# Reading a minibinder's interface with an archaeal Roadblock/LAMTOR2 protein

The surface this binder covers consists of an exposed β-strand, the long loop leading into it, and parts of the neighboring helices. The strand offers backbone groups for hydrogen bonding, while the loop mixes hydrophobic and charged side chains. Both belong to a Roadblock/LAMTOR2 domain-containing protein from Archaea.

Target sequence: MIERVMLDLNRSEGIIGSAILDLNKGEVEIEEPKGILTKKRDLLELIRAVFREKGFETLKDFGRIRSISIGFSKGYLFSVMENEKILISVGGKNSNLGWVRLQLSRIGRG

Starting 89-residue minibinder: DYIEWIEYEFENAIVVIDVLSENKIKATVYDFKGKLAIGEKAILKFFIPIYGDEVTIIVEIENKDGKKVPKLSVESENGIEYEASITLN

The binder's first strand, including E4, W5, E7 and E9, pairs with the target strand from R66 to G71. At one end, the binder's N-terminus meets target F72 and S73. At the other, binder F10, F32, A42, L44 and F46 gather around target F56 and F62.

Nothing here is measured: the structures are predictions, and every outcome is inferred from them. Each variant is compared with the parent, the best design up to that point. Changes always refer to the binder, and target residues are labeled as such.

## Variant 1: A13G/S73T/S85E

A13G/S73T/S85E outperforms the starting design in silico. A13, on the second strand, rests against target F62, which glycine only grazes. Binder positions 73 and 85, on the sixth and seventh strands, have no consistent contact with the target before or after.

Elsewhere, binder F10 reaches target R64, binder F32 meets target D61, and binder F47 meets target L46. Removing a methyl group may let the neighbors settle differently, but no single change can take the credit. All three are carried forward into the new parent.

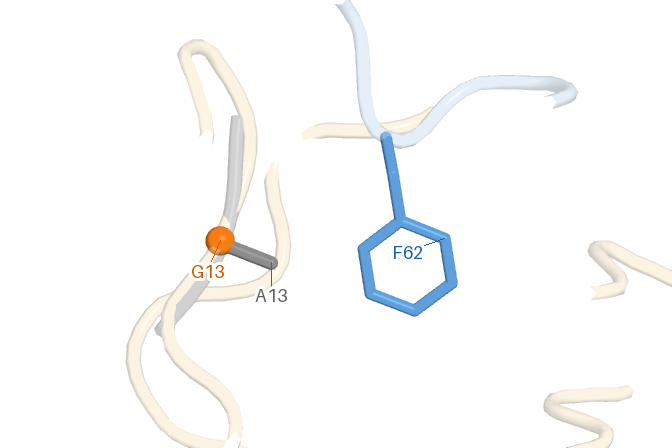
A13G beside target F62, with the old side chain in gray, the new in orange and target residues in blue. Here and below, any dashes link polar atoms that lie close in one sampled model; the text counts only contacts that most of the models share.

## Variant 2: Y2D/W5Y/N12L

The predicted effect of Y2D/W5Y/N12L is negative. In the N-terminal loop, D2 keeps the backbone pairing with target S73 but loses the packing and further hydrogen bonding seen with Y2. Binder D1 also loses its hydrogen bond to that serine. On the first strand, Y5 still covers target I70, G71 and Y76, though the smaller ring misses target S69.

In the loop after that strand, L12 spreads across target D61, F62 and G63 but cannot make asparagine's hydrogen bond to the target D61 backbone. Any of these losses could contribute, and the parent stays.

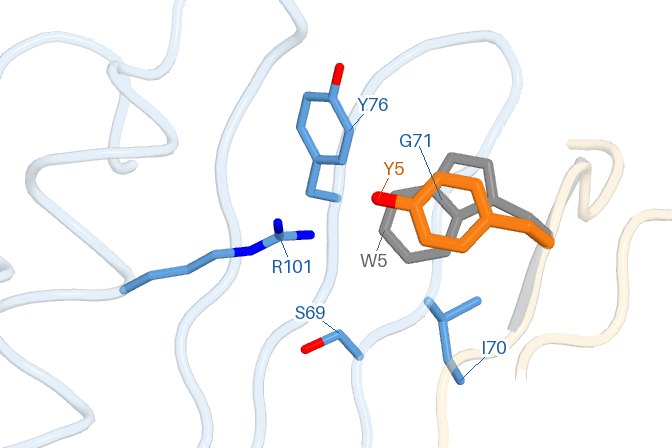
W5Y with target S69, I70, G71, Y76 and R101.

## Variant 3: E4D/E7R/E11D

E4D/E7R/E11D comes out behind in the prediction and is dropped. On the first strand, D4 and R7 preserve their backbone pairing. However, the shorter D4 loses the salt bridge to target K93 and the packing against target F72 and S73, while R7 replaces a salt bridge to target R101 with a nearby like charge.

In the loop, D11 gains a salt bridge to target R66 and loses its backbone bond to target F62. The disrupted charge pairs plausibly outweigh that gain, although the changes are not separated here.

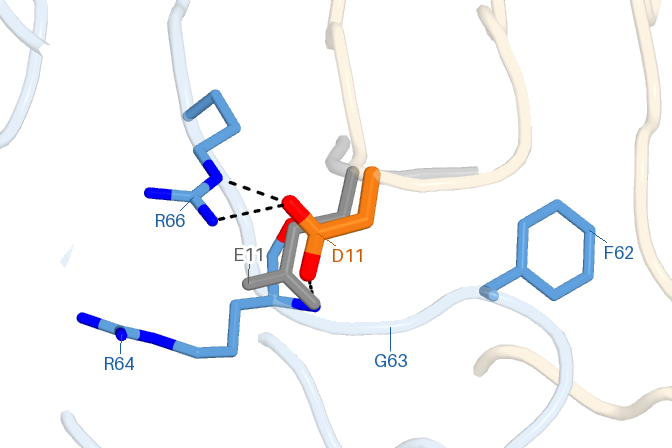
E11D with target F62, G63, R64 and R66.

## Variant 4: E4M

On its own, E4M underperforms in silico. Methionine only brushes target I70, G71 and F72, and both the salt bridge to target K93 and the backbone bond to target G71 disappear. A long, uncharged side chain appears to be a poor substitute for glutamate, whose charge may help hold this end of the strand in place. E4 stays.

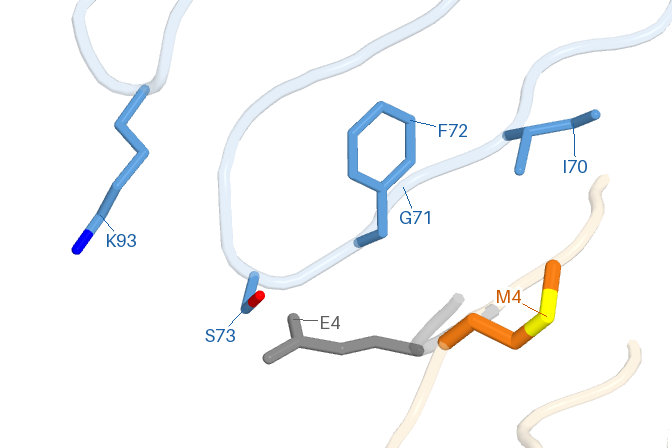
E4M with target I70, G71, F72, S73 and K93.

## Variant 5: E11N

E11N comes out about level with the parent and is not adopted. Asparagine retains the backbone pairing with target R64 and contact with target R66, while glutamate's other contacts along target F62 to R64 fall away. This loop position seems to need neither the charge nor the full length of glutamate.

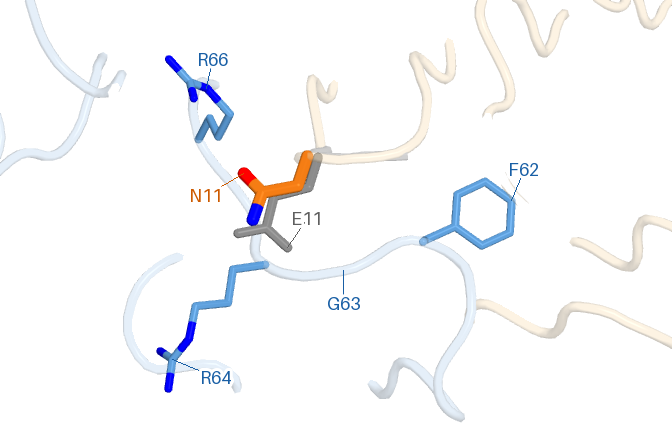
E11N alongside target F62, G63, R64 and R66.

## Variant 6: N12V/F32I/K45N

For N12V/F32I/K45N, the predicted effect is negative, so the parent stands. V12 holds on to target F62 but lacks the polar group that bonds to the target D61 backbone. In another loop, I32 loses the phenyl ring's contacts with target D61 and F62. On the fourth strand, the short, neutral N45 gives up lysine's packing and salt bridge with target E57. Each change removes contact with the same target loop, so the cost cannot be assigned to one.

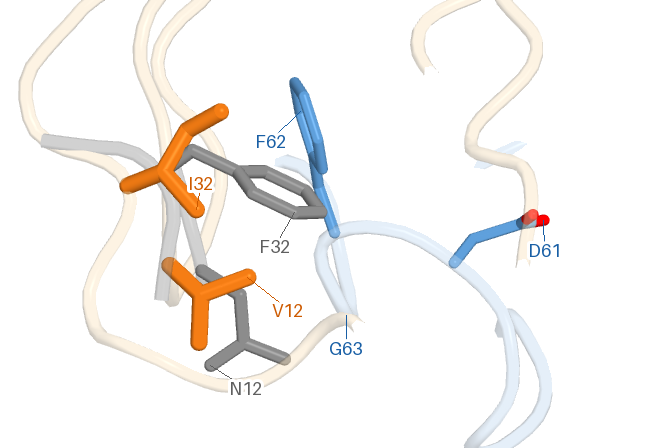
N12V and F32I with target D61, F62 and G63.

## Variant 7: Y2F

Y2F makes little difference to the prediction. Phenylalanine no longer lies against target S73, but the backbone hydrogen bonds to that residue persist. This suggests that the tyrosine hydroxyl is dispensable and that the position works mainly through its backbone. The parent keeps Y2.

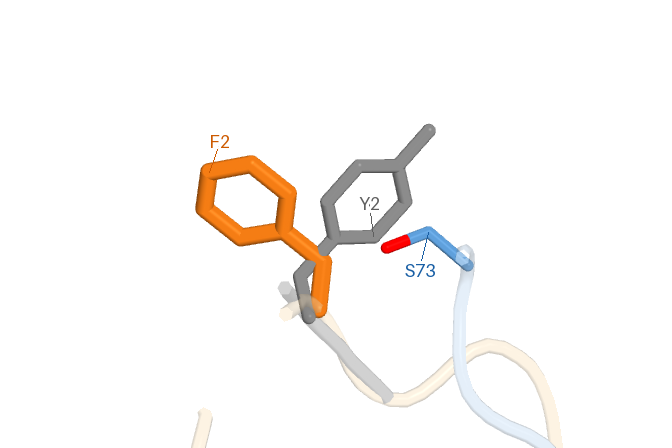
Y2F next to target S73.

## Variant 8: F46V

With F46V, the predicted effect is neutral, and the change is not kept. F46, on the fourth strand, leans on target F56, whereas the smaller valine only skims target G55. An aromatic pair can look important in a model, yet this one appears replaceable, perhaps because binder F10 also covers target F56.

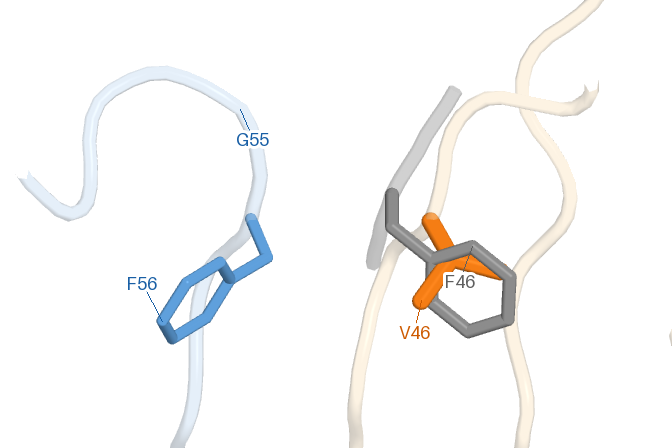
F46V with target G55 and F56.

## Variant 9: L44I

L44I roughly matches the parent in silico. Leucine, also on the fourth strand, contacts target F62, and isoleucine contacts target F56 as well. The swap preserves size and hydrophobicity, which may explain why it is tolerated. The added contact brings no clear benefit, and L44 remains.

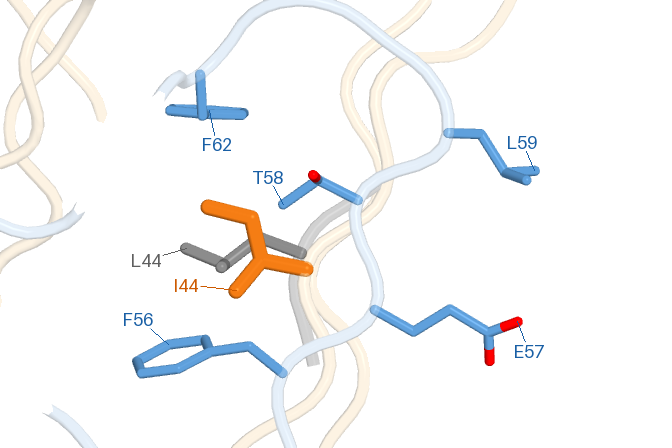
L44I with target F56, E57, T58, L59 and F62.

## Variant 10: F47H

F47H comes out ahead in the prediction. This fourth-strand phenylalanine sits against L46 on a target helix, and histidine makes only marginal contact there. A smaller, more polar ring might suit the rim of the interface, but the contacts do not explain the gain. H47 is carried forward, joining G13, T73 and E85 in the new parent.

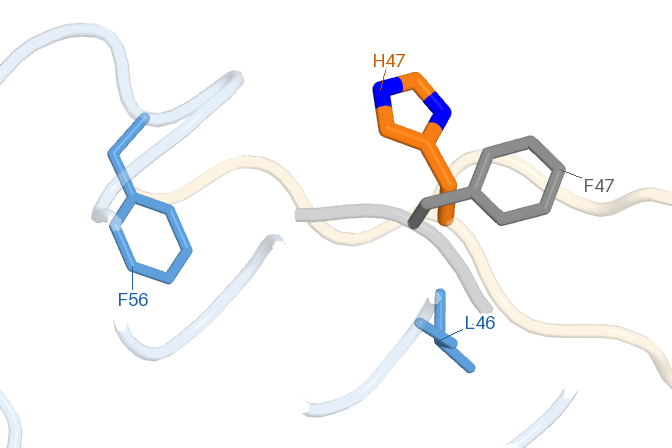
F47H with target L46 and F56.

## Variant 11: F32L

Against this parent, F32L underperforms in silico and is set aside. Leucine keeps contact with target F62 but loses target D61. Farther off, binder V29 meets target F62, binder F10 leaves target F56, and binder K45 loses its packing and salt bridge with target E57. The cost may come from this wider rearrangement along the target loop.

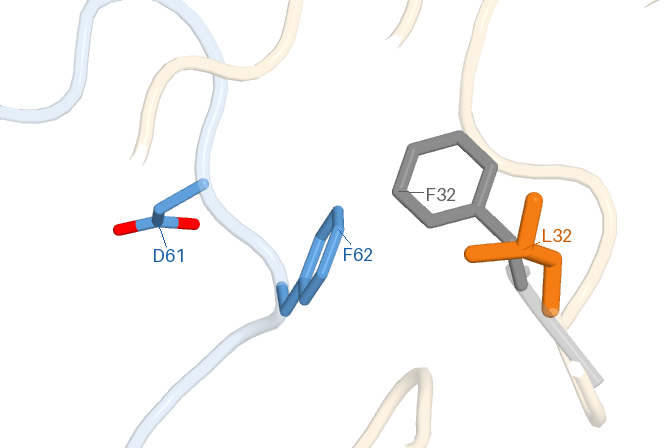
F32L beside target D61 and F62.

## Variant 12: E9Q

E9Q leaves the prediction essentially unchanged, and the parent keeps E9. Glutamine reproduces the first strand's backbone pairing with target R66 and S67, along with the hydrogen bond to the serine. An amide can hydrogen-bond much as a carboxylate does, so the negative charge seems optional here.

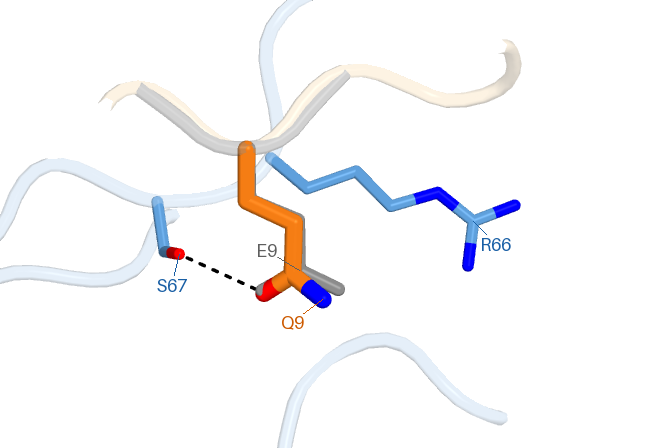
E9Q with target R66 and S67.

## Variant 13: E4Q

E4Q has a negative predicted effect. Glutamine preserves the backbone bond to target G71 and the packing against target F72 and S73, but the salt bridge to target K93 becomes a hydrogen bond. Binder K45 also loses its salt bridge to target E57.

The substitution tolerated at binder position 9 is thus costly at position 4. Together with the methionine and aspartate variants, this suggests a need for both negative charge and enough reach to meet target K93. E4 is retained.

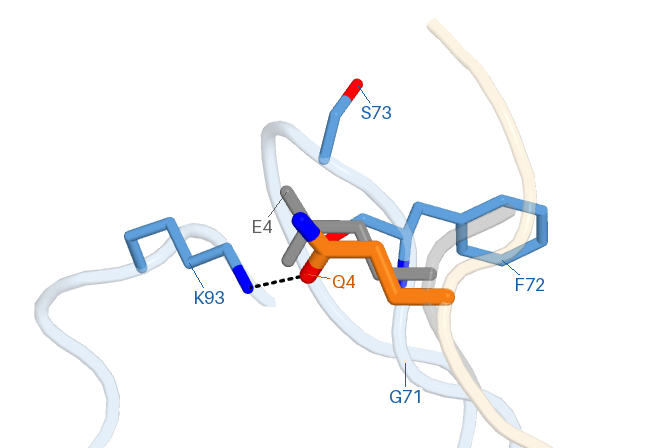
E4Q with target G71, F72, S73 and K93.

## Variant 14: D1Y

D1Y comes out far behind in the prediction and is discarded. At the N-terminus, tyrosine still touches target F72, but the hydrogen bond to target S73 is gone, and binder K45 parts from target E57. A small, acidic hydrogen-bond acceptor probably suits this spot near target K74 better than a bulky ring does, though the contacts only partly explain so large a drop.

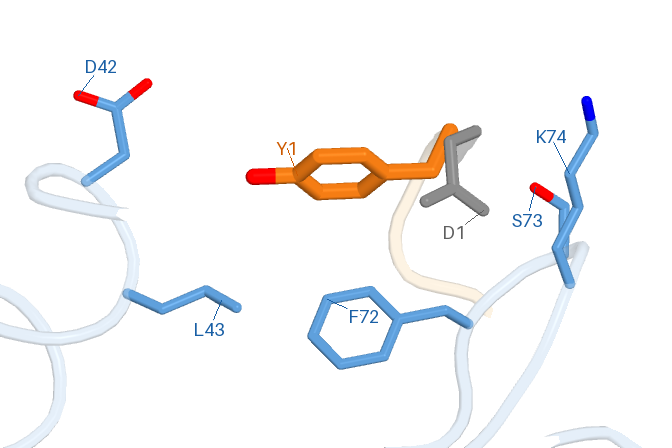
D1Y with target D42, L43, F72, S73 and K74.

## Variant 15: F32Q

F32Q performs about on par with the parent in silico and is not adopted. Glutamine loses contact with target D61 and F62. Binder L36 now meets target F62, perhaps compensating, while binder K33 comes near the like charge of target R66.

Since position 32 can give up its contacts without a clear penalty, lost contact at that position alone is unlikely to explain the leucine and isoleucine variants. How the neighbors respond may matter more.

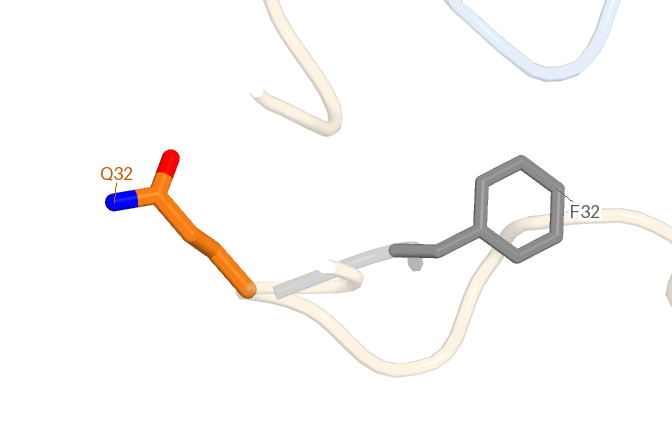
F32Q with the old binder laid onto the new pose, and no target residue near enough to draw.

## Variant 16: L44F

L44F underperforms in silico, leaving the parent in place. Like isoleucine earlier, phenylalanine adds target F56 to the contact with target F62. This time, however, binder F32 loses target D61, and binder K45 loses its packing and salt bridge with target E57. The larger ring probably displaces its neighbors in a way that isoleucine does not.

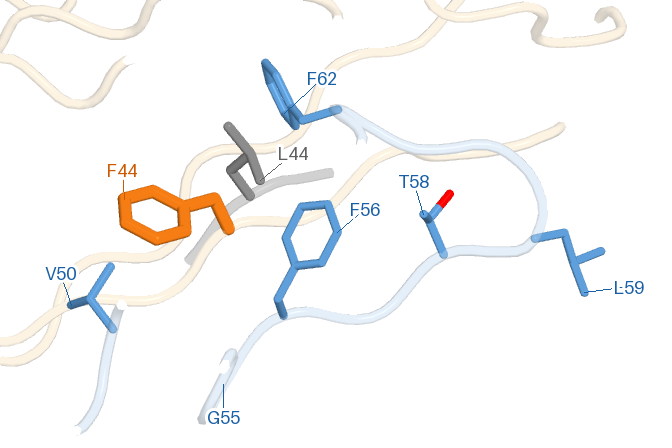
L44F with target V50, G55, F56, T58, L59 and F62.

## The resulting design

The best design overall is variant 10, which carries A13G/F47H/S73T/S85E. It outperforms the starting design in silico, and its interface is predicted with confidence.

Final sequence: DYIEWIEYEFENGIVVIDVLSENKIKATVYDFKGKLAIGEKAILKFHIPIYGDEVTIIVEIENKDGKKVPKLTVESENGIEYEAEITLN

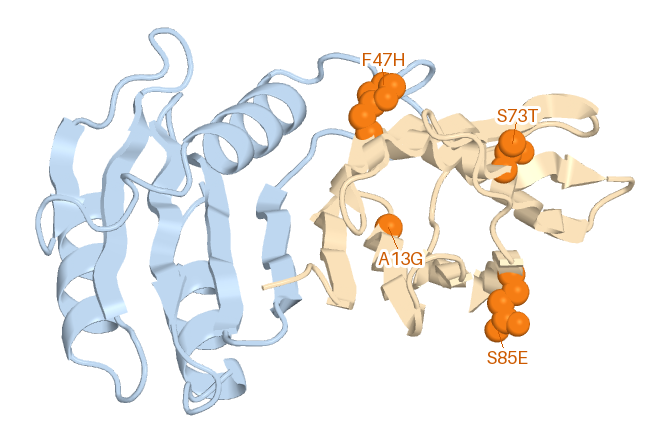
The whole final complex, with the target in pale blue, the binder in pale orange and the side chains that differ from the start as orange spheres.

## What this target wants from a binder

The predictions favor a binder strand paired with target R66 to G71 and supported by well-placed acidic residues. The clearest preferences are glutamate at binder position 4, reaching target K93, and aspartate over a bulky aromatic at position 1, beside target S73. Binder W5, spanning target S69 to G71 and Y76, and binder E7, facing target R101, also look worth keeping, although they are changed only in combination.

Around target F56 and F62, the favored designs present a hydrophobic surface that includes binder F10 and a medium-sized aliphatic residue at position 44. Binder K45 pairs with target E57 beside it. Every variant that loses this salt bridge falls behind, though none tests K45 alone. Histidine is preferred to phenylalanine at binder position 47, while G13 is supported only together with T73 and E85. Binder positions 2, 9, 11 and 46 tolerate the single changes tried, and position 32 accepts glutamine but not leucine.

The predictions argue against shortening or neutralizing binder E4, placing a positive charge opposite target R101, and introducing large rings at binder positions 1 or 44. An added contact appears to be of little use if it unsettles the interactions around it.